# Substitutions in a minibinder against a LUD domain-containing protein

The target is a LUD domain-containing protein from Bacteroidota.

Target sequence: MMSKAHILKAIQAAKPVPCPLPVVPVFEAETPPTREIFGSVAAQSGSRVVRAEDFVGLATAVRTIYPKDISIATPLRAIQSDIDLQQASPADLNGVDVAVIPAQLGVAENGAVWVTEADCVHRVLPFIAQHLVLVLPEDRIVRNMHEAYAQIKIDDTGFGVFIAGPSKTADIEQSLVIGAQGARSLTIILI

Starting binder sequence: SLTEKQKEKIALFLIKKIKRLKELAAKTSDIGERVFYINEGLDYMELVAEFLPDNELEKLVKEYLREVDKWVKEHPESKQYNLQ

Backbone model:
């Protein structure tokens, strides 16, 4: 039986060489129905959806929802983090109340949000936090999962996960459905 | 902190995703998509290590790597991407 360190080494050695990217598709993220559909679908799935005009508004919204006596872990400079994620070990993340994580892509048809390991600093963060807040640029919303997978290939962002609200019944291949895996709530802040 | 039951539920979820990514890799004719799905599966394996005992992780990894080796033998074009 191999040690965990040896097993992890074998996994790393098996990883493929990066593949050339396809031609970048044209986003229609500025089409009003896509952004409005996303907000509606995410809300119907049980997510809280909030708009913020800028990073000052973002920080205000987060602290309105989660007062100062609630611990927040975030890589975002606009929000004071109670945990130094850059210096923390995975064990230091036990007991995180709220994680505020920048997100890369939203999917209108199912309200899912794509979050990468780089966004989290620790890939376990979205799985261990009690509450998730995802900060999603409004111009990064695609229509469906097909477009999302195509964009993920182009962006070449490494490991990621789709996160969706607890009432979502769609078959999302790489999804973390909040409520089923540990976290109790999802807030999406459109910026 | 997570209980052992919570860790088990997360591990089962991640294992299901690994299996689905393997299925997608096997079905696609696009080598770029196959490379993406294989890499995602391996990344999920690194993550599941946080929630799975070493003996179960070793079994999962060995089964996965055997499948990857089979795909490489069936798809010679994959050698340019250093697939096993």
């Amino acid at each position: 039986m191999m040690s965990k360190a040896h097993i992890l080494k074998a996994i790393q050695a098996a990883k493929p060489v990066p593949c050339p990217l396809p031609v970048v598709p044209v986003f229609e993220a500025e089409t009003p129905p896509t952004r409005e559909i996303f907000g509606s679908v995410a809300a119907q799935s049980g997510s809280r959806v909030v708009r913020a005009e800028d990073f000052v508004g973002l920080a205000t919204a987060v602290r309105t929802i989660y007062p100062k006596d609630i611990s927040i872990a975030t890589p975002l400079r606009a929000i004071q983090s109670d945990i130094d994620l850059q210096q923390a070990s995975p064990a230091d993340l036990n007991g995180v109340d709220v994680a505020v994580i920048p997100a890369q892509l939203g999917v209108a048809e199912n309200g899912a949000v794509w979050v990468t390991e780089a966004d989290c600093v620790h890939r376990v963060l979205p799985f261990i936090a009690q509450h998730l807040v995802l900060v999603l640029p409004e111009d990064r919303i695609v229509r469906n999962m097909h477009e999302a997978y195509a964009q993920i290939k182009i962006d070449d962002t490494g490991f990621g996960v789709f996160i969706a609200g607890p009432s979502k019944t769609a078959d999302i291949e790489q999804s973390l459905v909040i409520g089923a895996q540990g976290a109790r709530s999802l807030t999406i802040i459109l910026i | 902190s997570l209980t052992e039951k919570q860790k088990e539920k997360i591990a089962l979820f991640l294992i299901k995703k690994i299996k689905r990514l393997k299925e997608l890799a096997a079905k696609t004719s696009d080598i770029g998509e196959r490379v993406f799905y294989i890499n995602e599966g391996l990344d999920y394996m690194e993550l599941v290590a946080e929630f799975l005992p070493d003996n179960e992780l070793e079994k999962l990894v060995k089964e996965y790597l055997r499948e990857v080796d089979k795909w490489v033998k069936e798809h010679p074009e994959s050698k340019q991407y250093n697939l096993q």

Every structure and binding effect here is computed, not measured.

1. With D43N+F51L in place, predicted binding rises sharply. The starting binder has no reliable placement on the target. Now N43, on its second helix, hydrogen-bonds to target K15 and rests against target F159, while L51 only grazes target V124. A neutral amide may be easier than a carboxylate to bury beside an aromatic ring, but we cannot divide the credit. Both substitutions go forward in our best design so far, the reference.

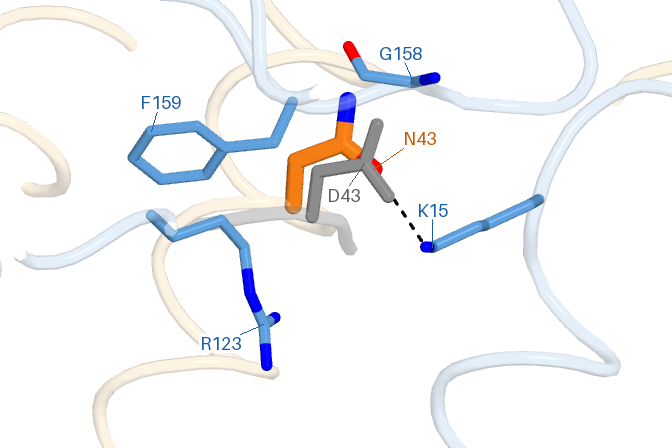
D43N is shown with the old side chain gray, the new one orange, and target K15, R123, G158 and F159 blue. Throughout, dashed lines are the polar contacts of just the one model drawn; the description keeps to bonds found in a majority of the models.

2. For F36R+N39H, predicted binding to the target is much lower. In the reference's second helix, F36 lies against target Y149 and I152, and N39 against target P16. The variant cannot be placed with confidence, so no new contacts tell us which substitution does the damage. We keep the reference.

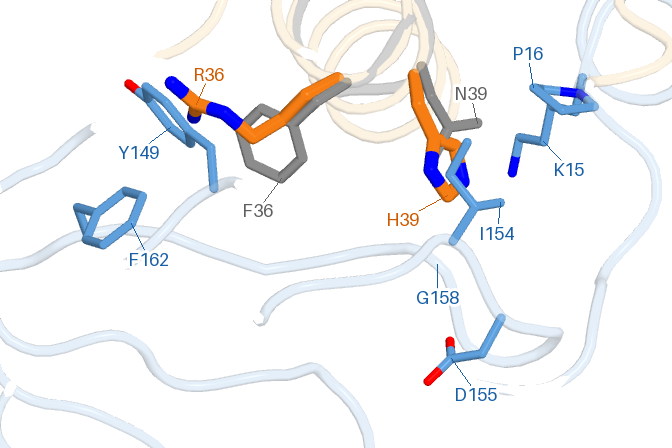
F36R+N39H is overlaid on the reference pose, near target P16, Y149 and I154.

3. Carrying S1H+N82G, the binder is expected to bind less well than the reference. Its first residue only brushes target A91 and N94, whether serine or histidine. In the fourth helix, G82 replaces packing against target V17 with a hydrogen bond between their backbones. Elsewhere, binder F36 and D54 gain contacts and R20 loses one. These mixed changes do not clearly explain the decline, and neither substitution stays.

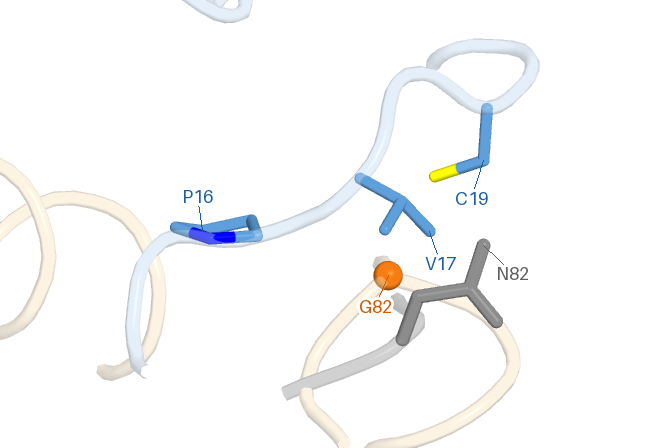
N82G is shown with target P16, V17 and C19.

4. The computed verdict on Q6F+E50R is greatly reduced binding. In the reference, Q6 on the first helix hydrogen-bonds to target N94, and E50 on the second forms a salt bridge with target R123. Phenylalanine cannot make that hydrogen bond, and arginine reverses the charge. Either could matter, but the variant offers no dependable pose to inspect. We drop both.

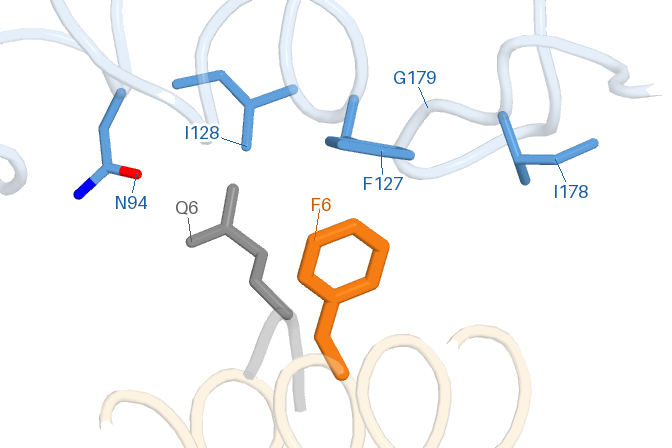
Q6F is overlaid on the reference pose, near target N94, F127 and I128.

5. With F36V+L42R in place, modelled binding falls steeply, and the binder's placement becomes uncertain. Valine has less reach than F36 toward target Y149 and I152. L42, also on the second helix, nestles against target I11, A14 and K15, so arginine would bring a positive charge into a largely nonpolar patch beside a lysine. Both explanations are plausible, and the reference stands.

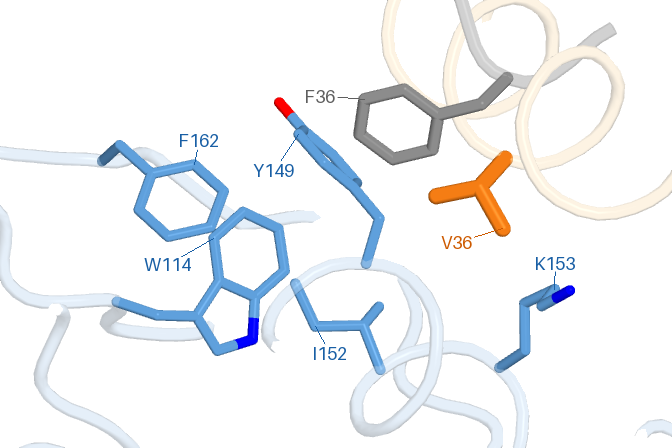
F36V is shown with target W114, Y149 and I152.

6. For F36R alone, predicted binding is higher. Arginine keeps the contact with target Y149, adds packing against target L21 and A150, and hydrogen-bonds to the target backbone at Y149, A150 and I152. Those carbonyls appear to reward a donor, which phenylalanine lacks. Nearby, binder E40 gains a hydrogen bond to target Y149. F36R joins the reference, and the loss in trial 2 now points to N39H, alone or in combination with it.

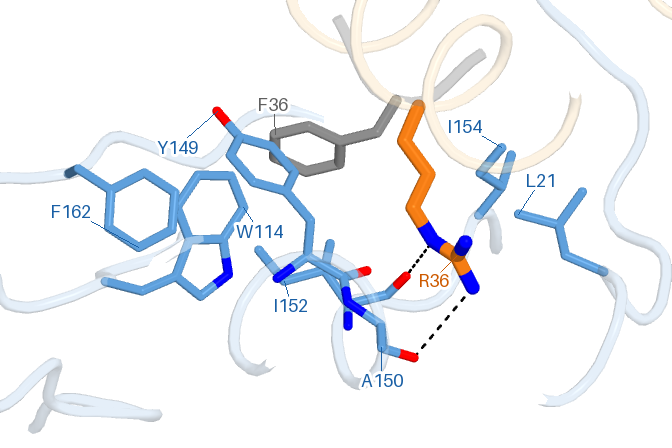
F36R is shown with target L21, Y149, A150 and I152.

7. Carrying R36K+N39W, the binder improves on the reference in predicted binding. Lysine preserves the hydrogen bonds to the same stretch of target backbone. Where N39 touches target P16 and I154, tryptophan also covers I152, K153 and G158. Its broad ring probably helps, though neither substitution is tested alone, and its fit argues against bulk as the trouble with histidine here. We carry both forward.

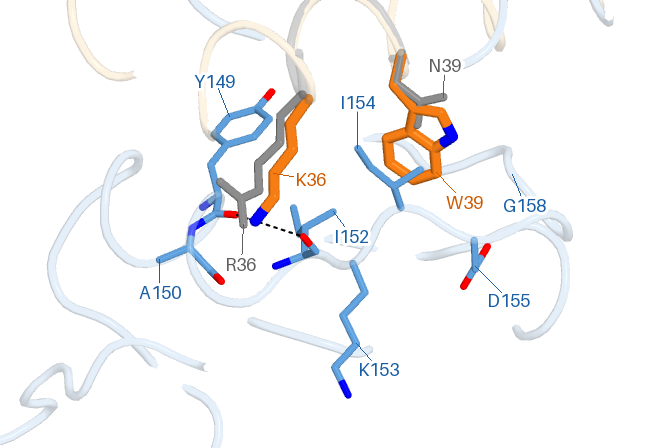
R36K+N39W is shown with target Y149, A150, I152, K153, I154 and G158.

8. The modelled verdict on F13Y+E50R is reduced binding. On the first helix, F13 sits among hydrophobic target residues F127, V161, L176 and V177. The more polar tyrosine keeps only F127 of these and picks up I178. Meanwhile, R50 puts a positive charge near target R123, where E50 makes a salt bridge. Either change could be costly, and we keep neither.

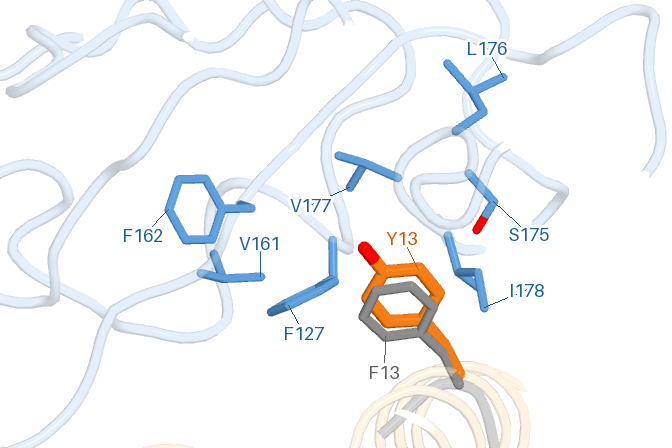
F13Y is shown with target F127, V161, L176, V177 and I178.

9. With F13L in place, predicted binding stays about level. Leucine holds on to target F127 and reaches A180, while giving up V161, L176 and V177. This patch therefore seems to accept a nonpolar side chain without an aromatic ring. The reference retains F13.

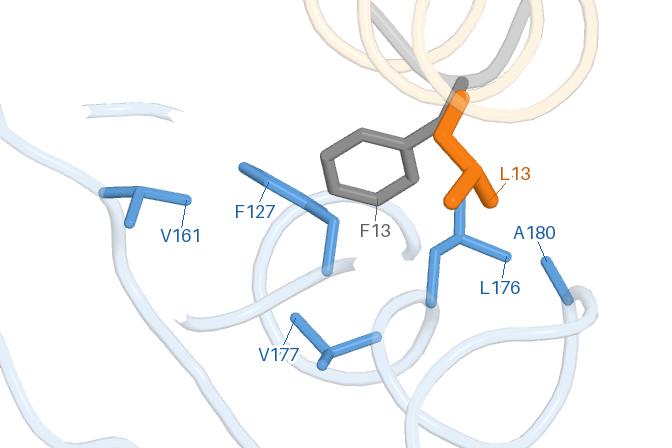
F13L is shown with target F127, V161, L176, V177 and A180.

10. For E50R alone, computed binding is lower. Arginine still leans on target L8, but the backbone hydrogen bond to target K4 disappears, and the salt bridge with target R123 becomes a meeting of like charges. Repulsion in place of attraction is the likely cause. It could also account for trial 8, leaving the effect of F13Y unresolved. E50 stays.

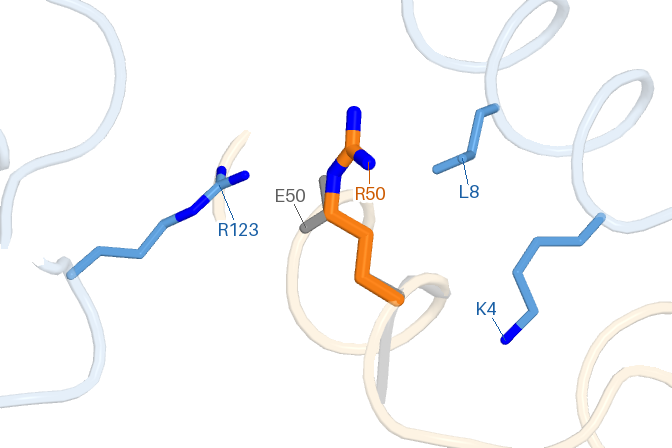
E50R is shown with target K4, L8 and R123.

11. Carrying E33H+N82G, the binder is essentially unchanged from the reference in predicted binding. Early in the second helix, H33 hydrogen-bonds to target H146 as glutamate does, and adds a bond to its backbone and contact with target Y149. G82 gives up target P16 and again pairs with the backbone of target V17. Binder N43 loses its hydrogen bond to target G158, so gains and losses may cancel. We adopt neither substitution.

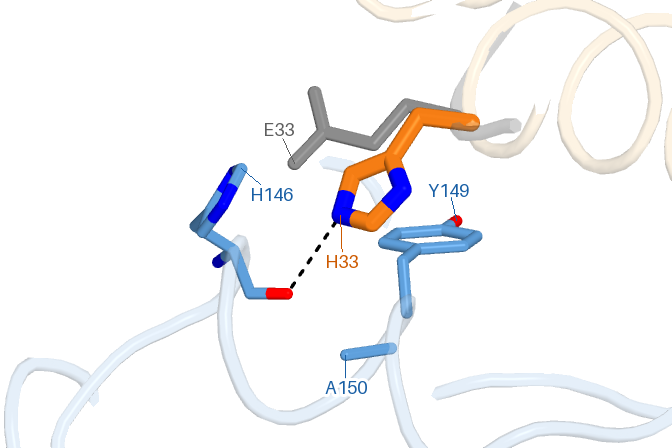
E33H is shown with target H146, Y149 and A150.

12. The predicted verdict on K62R is roughly unchanged binding. On the third helix, lysine lies against target M2, whereas arginine keeps the charge but only skims it. That contact near the target's chain end seems to matter little, and the reference stays as it is.

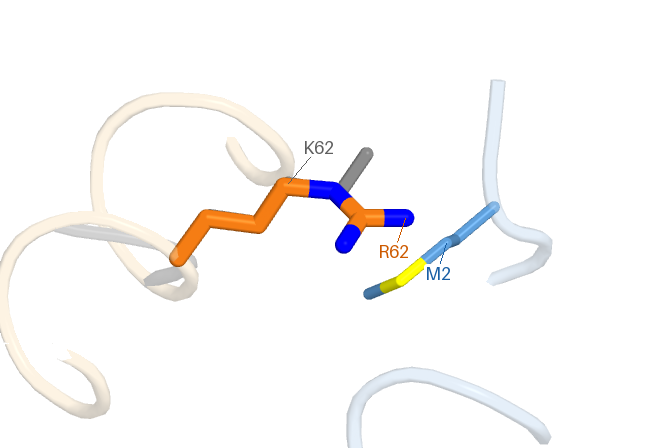
K62R is shown with target M2.

13. With L14E+Y81V in place, expected binding drops sharply, and no trustworthy pose emerges. L14, on the first helix, hardly reaches target F127, but a charge there could disturb the binder's own packing or the nearby hydrophobic interface. Y81, on the fourth, rests on target C19 and pairs its backbone with target V17, an arrangement the smaller valine may not support. We cannot separate these effects, and both substitutions are discarded.

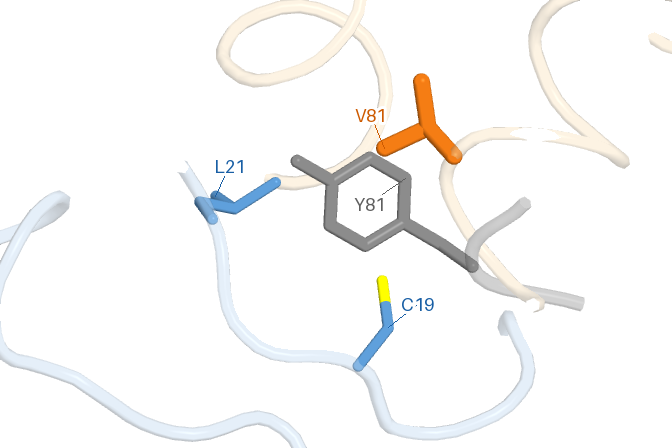
Y81V is shown with target C19 and L21.

14. For N43H+E58A, modelled binding is lower. Histidine remains against target K15, G158 and F159, but lacks asparagine's hydrogen bonds to K15 and the G158 backbone. On the third helix, alanine loses the contacts E58 makes with target M1 and M2. Either loss could explain the result, so we keep N43 and E58.

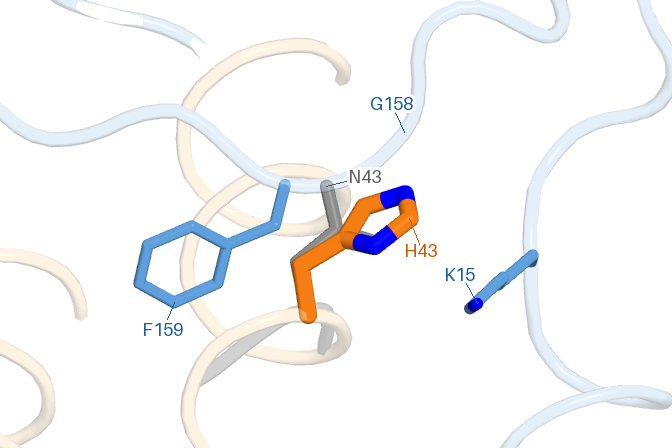
N43H is shown with target K15, G158 and F159.

15. Carrying R20H, the binder is predicted to bind about as well as the reference. R20, on the first helix, makes only glancing contact with target E173 and Q174, and histidine makes no lasting contact at all. There is apparently little to lose here, and the substitution is not adopted.

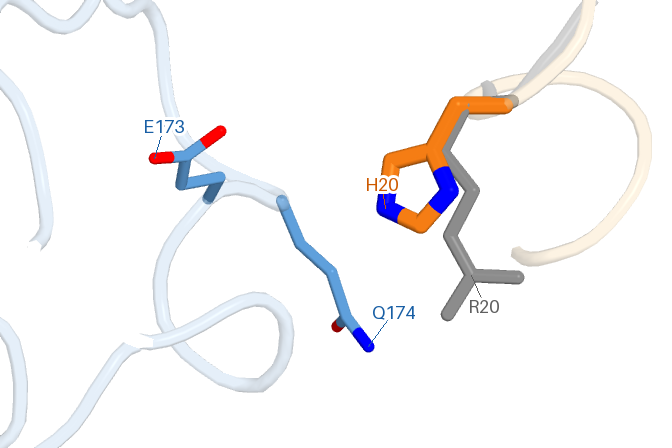
R20H is shown with target E173 and Q174.

The best design overall is the reference from trial 7, which carries F36K+N39W+D43N+F51L relative to the start. Its predicted binding is far better than the starting binder's, and its interface is modelled with confidence.

Final binder sequence: SLTEKQKEKIALFLIKKIKRLKELAAKTSDIGERVKYIWEGLNYMELVAELLPDNELEKLVKEYLREVDKWVKEHPESKQYNLQ

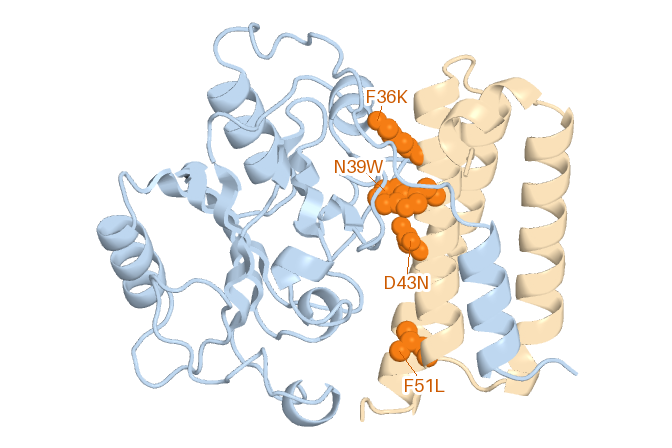
The final complex shows the target in pale blue, the binder in pale orange, and side chains that differ from the start as orange spheres.

So what does this target want? The predictions favor an interface built around the binder's second helix. At position 36, they favor a long, positive hydrogen-bond donor, lysine or arginine, facing the target backbone at Y149, A150 and I152. At 39, they favor tryptophan spread across the target loops around P16 and I154. At 43, they favor a neutral amide that bonds to target K15 and G158. The evidence for 39 and 43 comes from paired substitutions, with L51 arriving alongside N43. At 50, a single substitution supports keeping glutamate opposite target R123.

Around that centre, binder position 13 accepts phenylalanine or leucine against target F127, while the substitutions tried at 20 and 62 make little predicted difference. The clearest thing to avoid is a positive charge at 50. The predictions also counsel against charging binder L14 or L42, shrinking Y81 or E58, removing the amide of Q6, or placing valine at 36 or histidine at 39 or 43, though each of these warnings rests on a pair of substitutions made together.